Substitutions in a minibinder against PurS

The starting design was a 79-residue minibinder modelled against PurS, a subunit of phosphoribosylformylglycinamidine synthase from Leptospirillum ferrooxidans. The structures and outcomes described here are all computational predictions, and none was measured in the laboratory.

Target sequence: MTNTQVTPVKLKMTILVRIRPGILDPQGQAVCQALHDSGANEVESVRIGKIIEVIIEDKPFEDFAQVAKSFCESLLVNPLTEEFEILSIVPAPTSSSRTGSR

Starting binder: DDDDDAPVKVKSILVEVRFRDDDDEPEIYYAKDASDLIAIVKAIFDRVGVSGGDEVDEKFVETFKDILEEMEEIADDDS

This is the structural model for those sequences.
Amino acid sequence: MTNTQVTPVKLKMTILVRIRPGILDPQGQAVCQALHDSGANEVESVRIGKIIEVIIEDKPFEDFAQVAKSFCESLLVNPLTEEFEILSIVPAPTSSSRTGSR
Amino acid sequence: DDDDDAPVKVKSILVEVRFRDDDDEPEIYYAKDASDLIAIVKAIFDRVGVSGGDEVDEKFVETFKDILEEMEEIADDDS
Repeated sequence: MTNTQVTPVKLKMTILVRIRPGILDPQGQAVCQALHDSGANEVESVRIGKIIEVIIEDKPFEDFAQVAKSFCESLLVNPLTEEFEILSIVPAPTSSSRTGSR
Repeated sequence: DDDDDAPVKVKSILVEVRFRDDDDEPEIYYAKDASDLIAIVKAIFDRVGVSGGDEVDEKFVETFKDILEEMEEIADDDS
């Protein structure tokens, strides 16, 4: 018995966004300077990143890689200085379709 | 089942700290709000032997405000 209805799959995507290596991180630099002003001169550098979780649908007949890439790019404040790294993509709870069957 | 919202959520801020004269890997810290960010600063002070007080919190407020505003914009805005 086949269910012929097309049902999107919901996935939970975890993304790390941070400043590209070699690019000045203004937020990290501000934290580092404040640490130095307080006497913590042993700190060489600070870099700030964000861990973002999003629920995204993998619809039939869509290029999921492009959909995921577009979401990640929209999270960047400045795509010239920021990059993203997808840390994981796992099934998200949507209904009673978990392990095994219905 | 009742709730099919699929929001974008900032789970945490990652703070990577490198120390001088330490050839080990950088220290990685995670924070969900301003209290966590301030706690990270205090942990750094403890590690390097700087006594921190309430004035340390005030010096970092503007820096953390910008970081936290960016988190809120991702989570709330234009959803």

The binder laid its first strand along the target's, with backbone hydrogen bonds running from target Glu53 to the loop at Glu42. Its first helix rested Ile44, Phe45 and Val48 against the target surface from Leu35 to Glu42. Its second helix brought Phe60, Thr63 and Ile67 against the target helix spanning Gln27 to Leu35.

1. The first variant combined P7T, R20K and I67E. In the binder, Pro7 had only grazed target residues 53 to 55, Arg20 had bonded to the backbone of target Asn41 and Glu42, and Ile67 had lain against target Gln27 and Ile48. The predicted outcome was a gain in binding, and this became the parent sequence. Thr7 formed a backbone hydrogen bond with target Ile55, plausibly because threonine has the amide hydrogen that proline lacks. Lys20 kept its bonds and also touched target Val43, while Glu67 hydrogen-bonded to target Gln27 and formed a salt bridge with Lys50. Any of the three could have contributed.

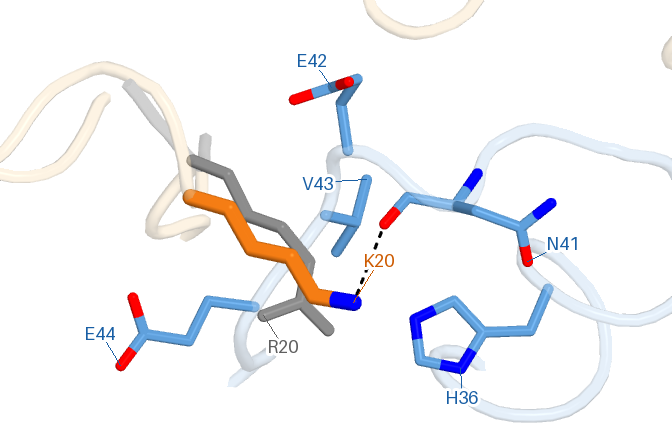
R20K beside target Asn41, Glu42, Val43 and Glu44, with the old side chain gray, the new one orange and target residues blue. Only one of the repeated predictions is pictured each time, with dashes for its possible hydrogen bonds; a bond that most other predictions lack is treated as absent in the text.

2. Next came A6V and V10R, in the binder's first strand. Ala6 had touched target Phe71, and Val10 had scarcely reached target Ile51 and Ile52. The modelled grip tightened, and both substitutions passed into the parent sequence. Val6 met target Val54 and Ile56 as well as Phe71, suggesting that a branched side chain filled this hydrophobic patch better. Arg10 lay against target Glu53 and bonded to its backbone, although binder Lys11 lost its backbone bond to Ile51. The two contributions could not be separated.

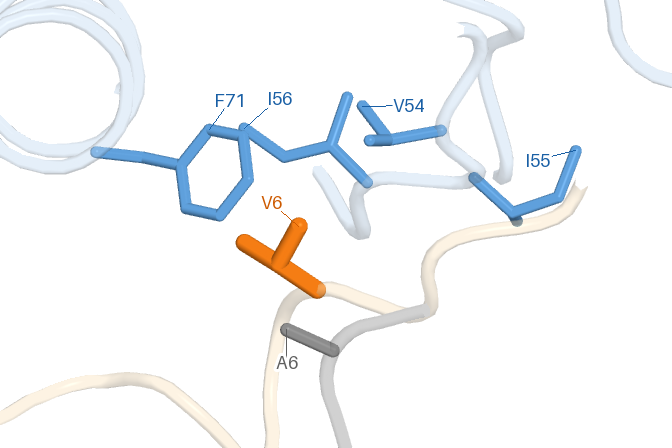
A6V among target Val54, Ile55, Ile56 and Phe71.

3. This variant carried I13V, G53S and F60A. Binder Ile13 had brushed target Ile48 and Gly49, Gly53 had made no lasting contact, and Phe60 had rested on target Val31 and Leu35. Against the parent sequence, its predicted binding was judged far worse. Val13 and Ser53 changed little at the interface, but Ala60 no longer reached the target, and neighbouring binder residues lost contacts with the same target helix. Removing the ring's hydrophobic bulk was the likeliest cause.

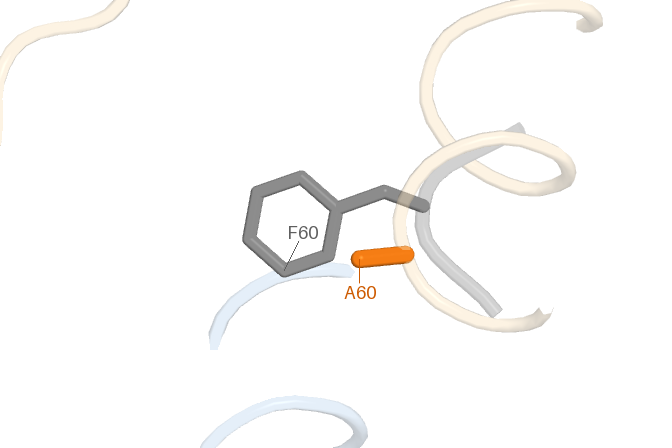
F60A, with the old binder laid onto the new pose and no target residue near enough to draw.

4. D5G, K9L and L14V were tried together. Binder Asp5 had formed a salt bridge with target Lys59, though close to the acidic Glu57 and Glu62. Lys9 had touched target Ile55, and Leu14 target Gly49 and Ile51. With these substitutions, computed affinity held about level, and the parent sequence stayed. All three positions kept their backbone bonds, and Leu9 and Val14 made slightly broader contact. Gly5 gave up both the salt bridge and the nearby repulsion, which may have cancelled out.

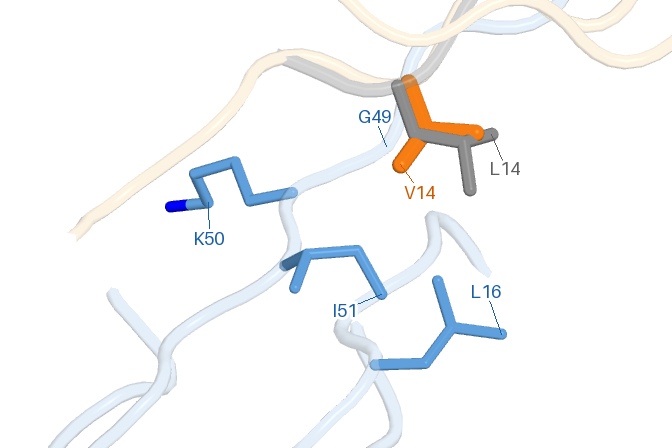
L14V near target Leu16, Gly49, Lys50 and Ile51.

5. F19Y was paired with E67Q. Binder Phe19 had lain against target Val43, and Glu67 had hydrogen-bonded to target Gln27. The model indicated impaired binding, so neither was kept. Both interactions survived, leaving the loss largely unexplained. The added hydroxyl may have suited the nonpolar contact poorly, or the charge at 67 may have mattered, although its salt bridge with target Lys50 was already absent from the parent's model.

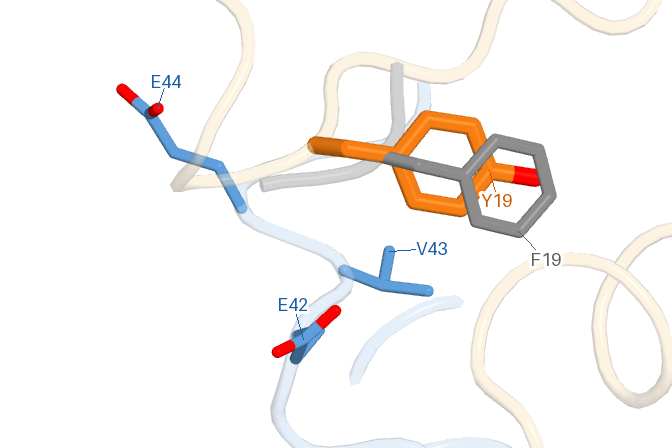
F19Y beside target Glu42, Val43 and Glu44.

6. K9L returned with E16T and R18K. Binder Lys9 had bonded to the backbone of target Glu53, Glu16 to that of Arg47, and Arg18 to those of Glu44 and Ser45. The predicted outcome was no real change in binding, and the parent sequence stood. Thr16 lost side-chain contact with target Arg47, while Lys18 gained a salt bridge with target Glu44. The backbone bonds persisted, which probably explains the tolerance.

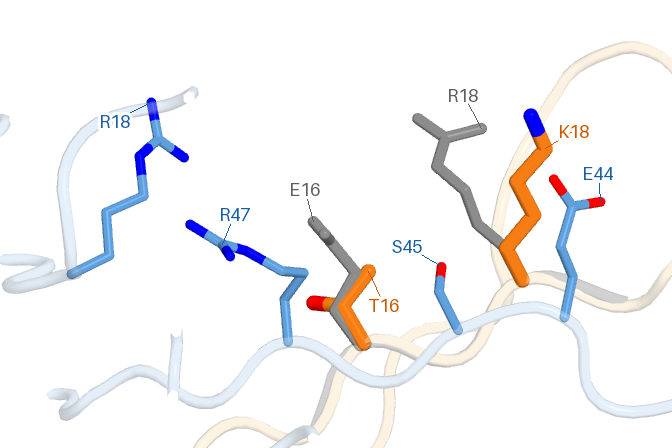
R18K and E16T with target Arg18, Glu44, Ser45 and Arg47.

7. R10Y, K20Y and I44F introduced three aromatic rings. Binder Arg10 had engaged target Glu53, Lys20 the target loop at Asn41 and Glu42, and Ile44 target Leu35. The predicted grip loosened greatly, and the variant was dropped. Tyr10 lost the bond to Glu53 and moved against target Lys50, Tyr20 lost the bond to Asn41, and Phe44 still met Leu35. Binder Lys11 paired with target Ile51 again while Val6 left Val54, suggesting a local rearrangement of the strand. No single ring could be blamed.

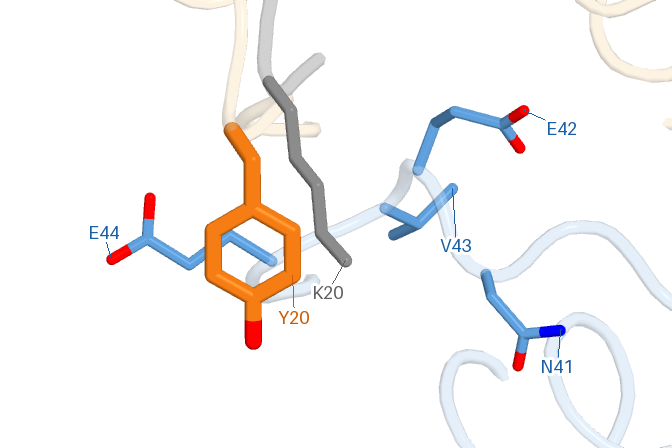
K20Y against target Asn41, Glu42, Val43 and Glu44.

8. V15I came with T63R. Binder Val15 had touched target Ile48, while Thr63 had nestled against target Gln27 and Val31, with a backbone hydrogen bond to Gln27. Compared with the parent sequence, modelled binding was worse, and both were set aside. Ile15 kept its contact, and Arg63 kept the bond but now lay over target Ala30 and Val31. Farther away, binder Arg10 lost its bond to target Glu53. Extra bulk at either site may have disturbed the fit.

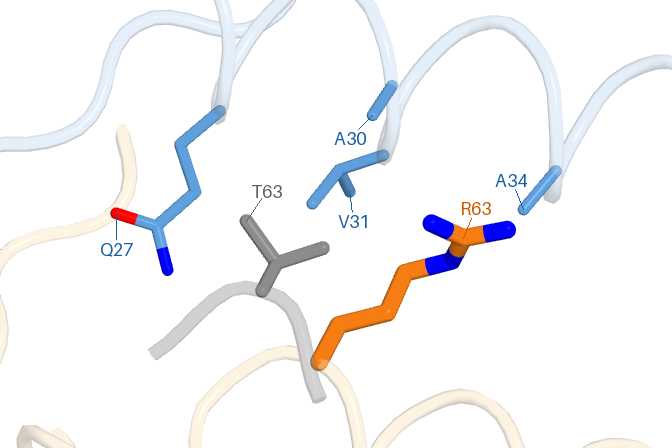
T63R beside target Gln27, Ala30, Val31 and Ala34.

9. R18L and F19K changed adjacent binder residues, which had respectively bonded to the backbone of target Glu44 and Ser45 and covered target Val43. With both in place, predicted affinity fell, and the parent sequence remained. Leu18 preserved the backbone bonds and touched Glu44, but Lys19 made only glancing contact. Replacing a hydrophobic ring with a flexible, charged chain seemed the more likely cost.

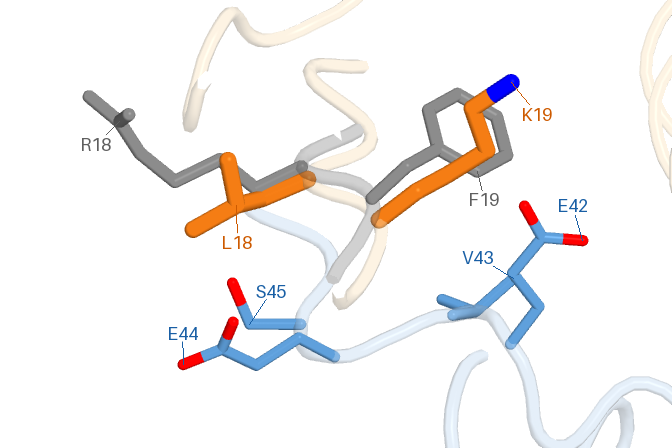
R18L and F19K along target Glu42, Val43, Glu44 and Ser45.

10. This variant held R10H, S12G and L14V. These binder positions had paired with the backbone of target Glu53, Ile51 and Gly49, respectively. The calculation pointed to impaired binding, and nothing was carried forward. Gly12 and Val14 kept their bonds, but His10 lost Glu53 and turned to target Lys50 and Ile52, much as Tyr10 had. Since L14V had appeared in a neutral variant, suspicion fell on the histidine or on glycine's poor strand propensity.

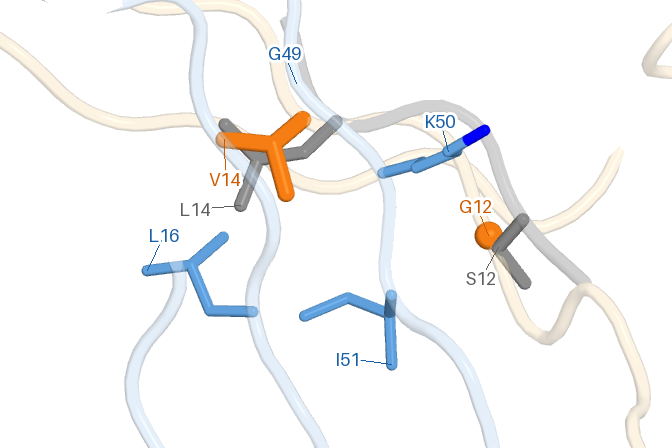
L14V and S12G opposite target Leu16, Gly49, Lys50 and Ile51.

11. L14A, R18E and V48A followed. Binder Leu14 had touched target Gly49 and Ile51, Arg18 had paired with target Glu44 and Ser45, and Val48 had met target Ala40 and Glu42. The computed outcome was a loss of binding, leaving the parent sequence in place. Ala14 no longer reached Ile51, Ala48 lost Ala40, and binder Phe45 and Val56 came off target Leu35. Glu18 added a hydrogen bond to Ser45 but put an acid beside Glu44. Thinner hydrophobic contact and charge repulsion were both plausible causes.

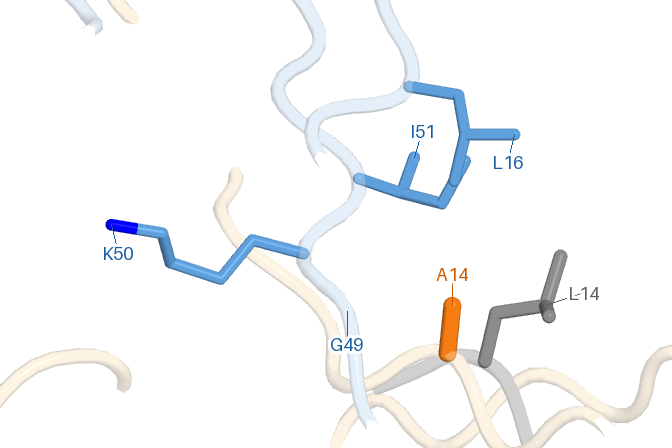
L14A near target Leu16, Gly49, Lys50 and Ile51.

12. T7R was combined with I13V and R18K. Binder Thr7 had bonded to the backbone of target Ile55, Ile13 had skimmed target Ile48 and Gly49, and Arg18 had paired with target Glu44 and Ser45. The modelled grip loosened, and the variant was discarded. These interactions all remained, though Lys18 touched Glu44 without a salt bridge this time and binder Thr63 lost target Val31. The contacts offered no clear explanation.

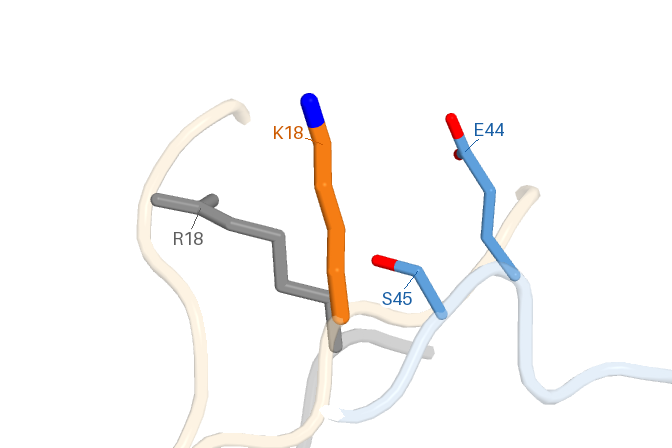
R18K beside target Glu44 and Ser45.

13. V15T, F19E and F45V altered three hydrophobic binder residues. Val15 had met target Ile48, Phe19 target Val43, and Phe45 target Leu35, Ser38 and Ala40. Predicted binding was judged far worse than that of the parent sequence, which was retained. The model could not place this binder reliably, so no new contacts could be read. Making two nonpolar side chains polar while shrinking a third probably removed too much hydrophobic surface.

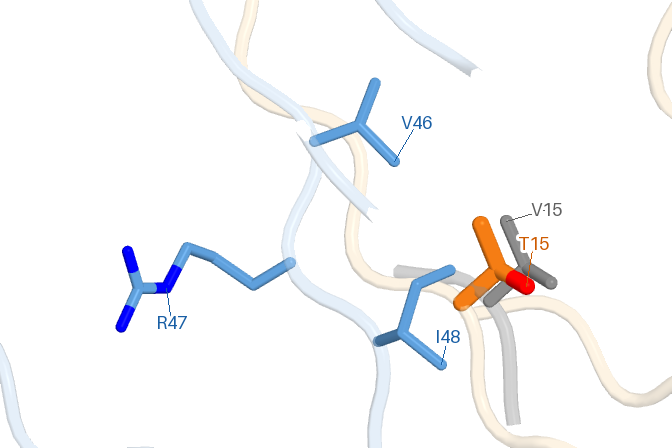
V15T with target Val46, Arg47 and Ile48.

14. D2N accompanied V17I. Binder Asp2 had made no persistent target contact, and Val17 had touched target Val43. With this pair, expected affinity held roughly steady, and the parent sequence was unchanged. Asn2 remained uninvolved and Ile17 still met Val43, so the extra carbon apparently fitted without adding much.

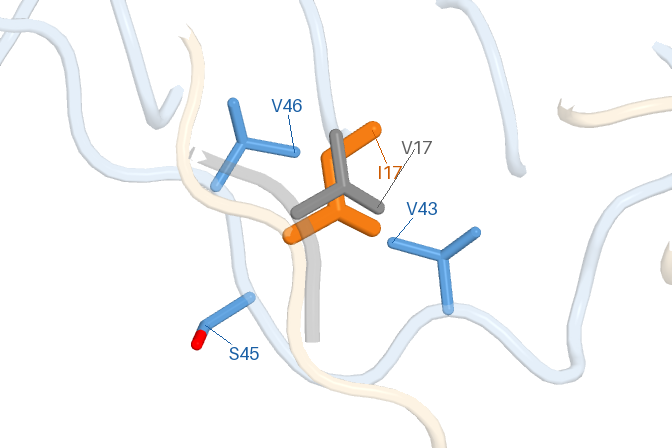
V17I near target Val43, Ser45 and Val46.

15. V15I was tried again, now with T63W. Binder Val15 had contacted target Ile48, and Thr63 target Gln27 and Val31. The model gave severely impaired binding, and the variant was not adopted. Ile15 kept its contact, but Trp63 had no stable hold on the target, and binder Val6, Val8 and Val56 lost contacts too. Only position 63 differed from variant 8, so tryptophan fared worse there than arginine, probably because its rigid ring could not fit between the helices.

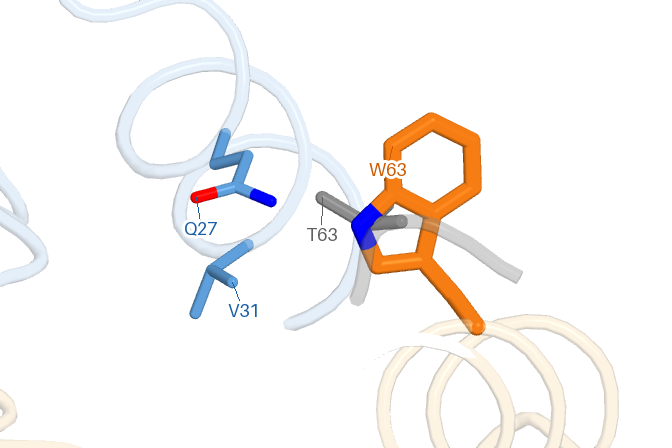
T63W with target Gln27 and Val31.

16. D5Y was paired with F60L. Binder Asp5 had bonded to the backbone of target Glu57 and formed a salt bridge with Lys59, and Phe60 had covered target Val31 and Leu35. The predicted outcome was no appreciable change in binding, so the parent sequence stood. Tyr5 kept the backbone bond and lay against Lys59, while Leu60 retained Val31 alone. Leucine seemed to supply enough of the bulk that alanine lacked, unless Tyr5 compensated.

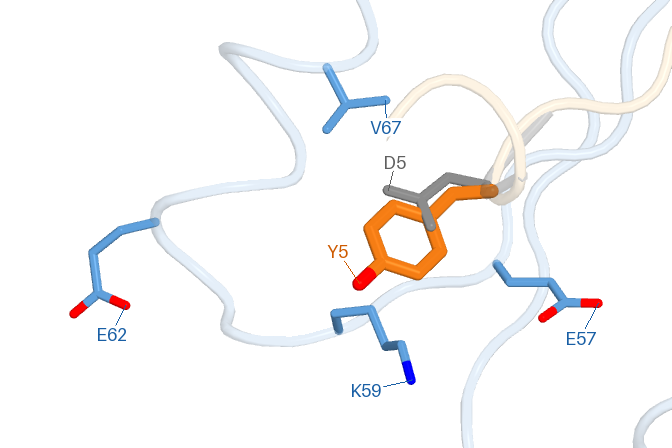
D5Y among target Glu57, Lys59, Glu62 and Val67.

The best design overall was variant 2, carrying A6V, P7T, V10R, R20K and I67E. It had a confidently modelled interface and better predicted binding than the start.

Final binder: DDDDDVTVKRKSILVEVRFKDDDDEPEIYYAKDASDLIAIVKAIFDRVGVSGGDEVDEKFVETFKDELEEMEEIADDDS

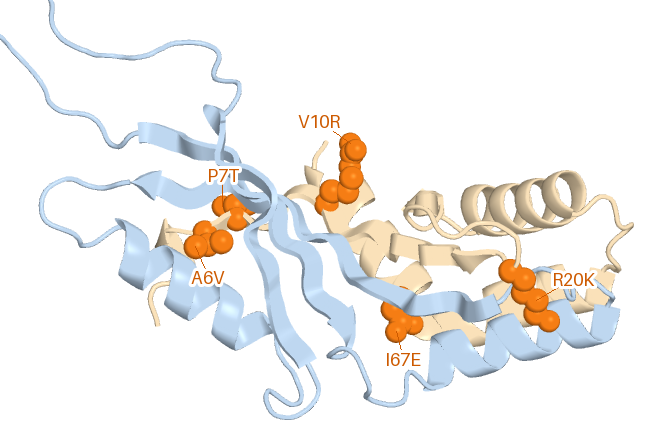
The final complex, with the target pale blue, the binder pale orange and side chains that differ from the start as orange spheres.

Although substitutions were never tested singly, the predictions favored a binder strand paired with the target backbone from Glu57 to Glu42. Along that strand they favored valine at 6 for the target's Val54, Ile56 and Phe71 patch, threonine over proline at 7, and arginine at 10 beside target Glu53. Hydrophobic side chains suited binder positions 14, 15, 17 and 19, facing target Ile51, Ile48 and Val43, with phenylalanine preferred at 19 and lysine at neighbouring 20. Binder positions 2, 5, 9 and 16 looked permissive.

Against the target helix, the models favored substantial hydrophobic residues at binder positions 45 and 60, a compact threonine at 63, and glutamate at 67 near target Gln27. They argued against rings at 10, charges at 19, bulky residues at 63, and trimming the side chains that covered target Val31, Leu35 and Ala40 down to much smaller ones.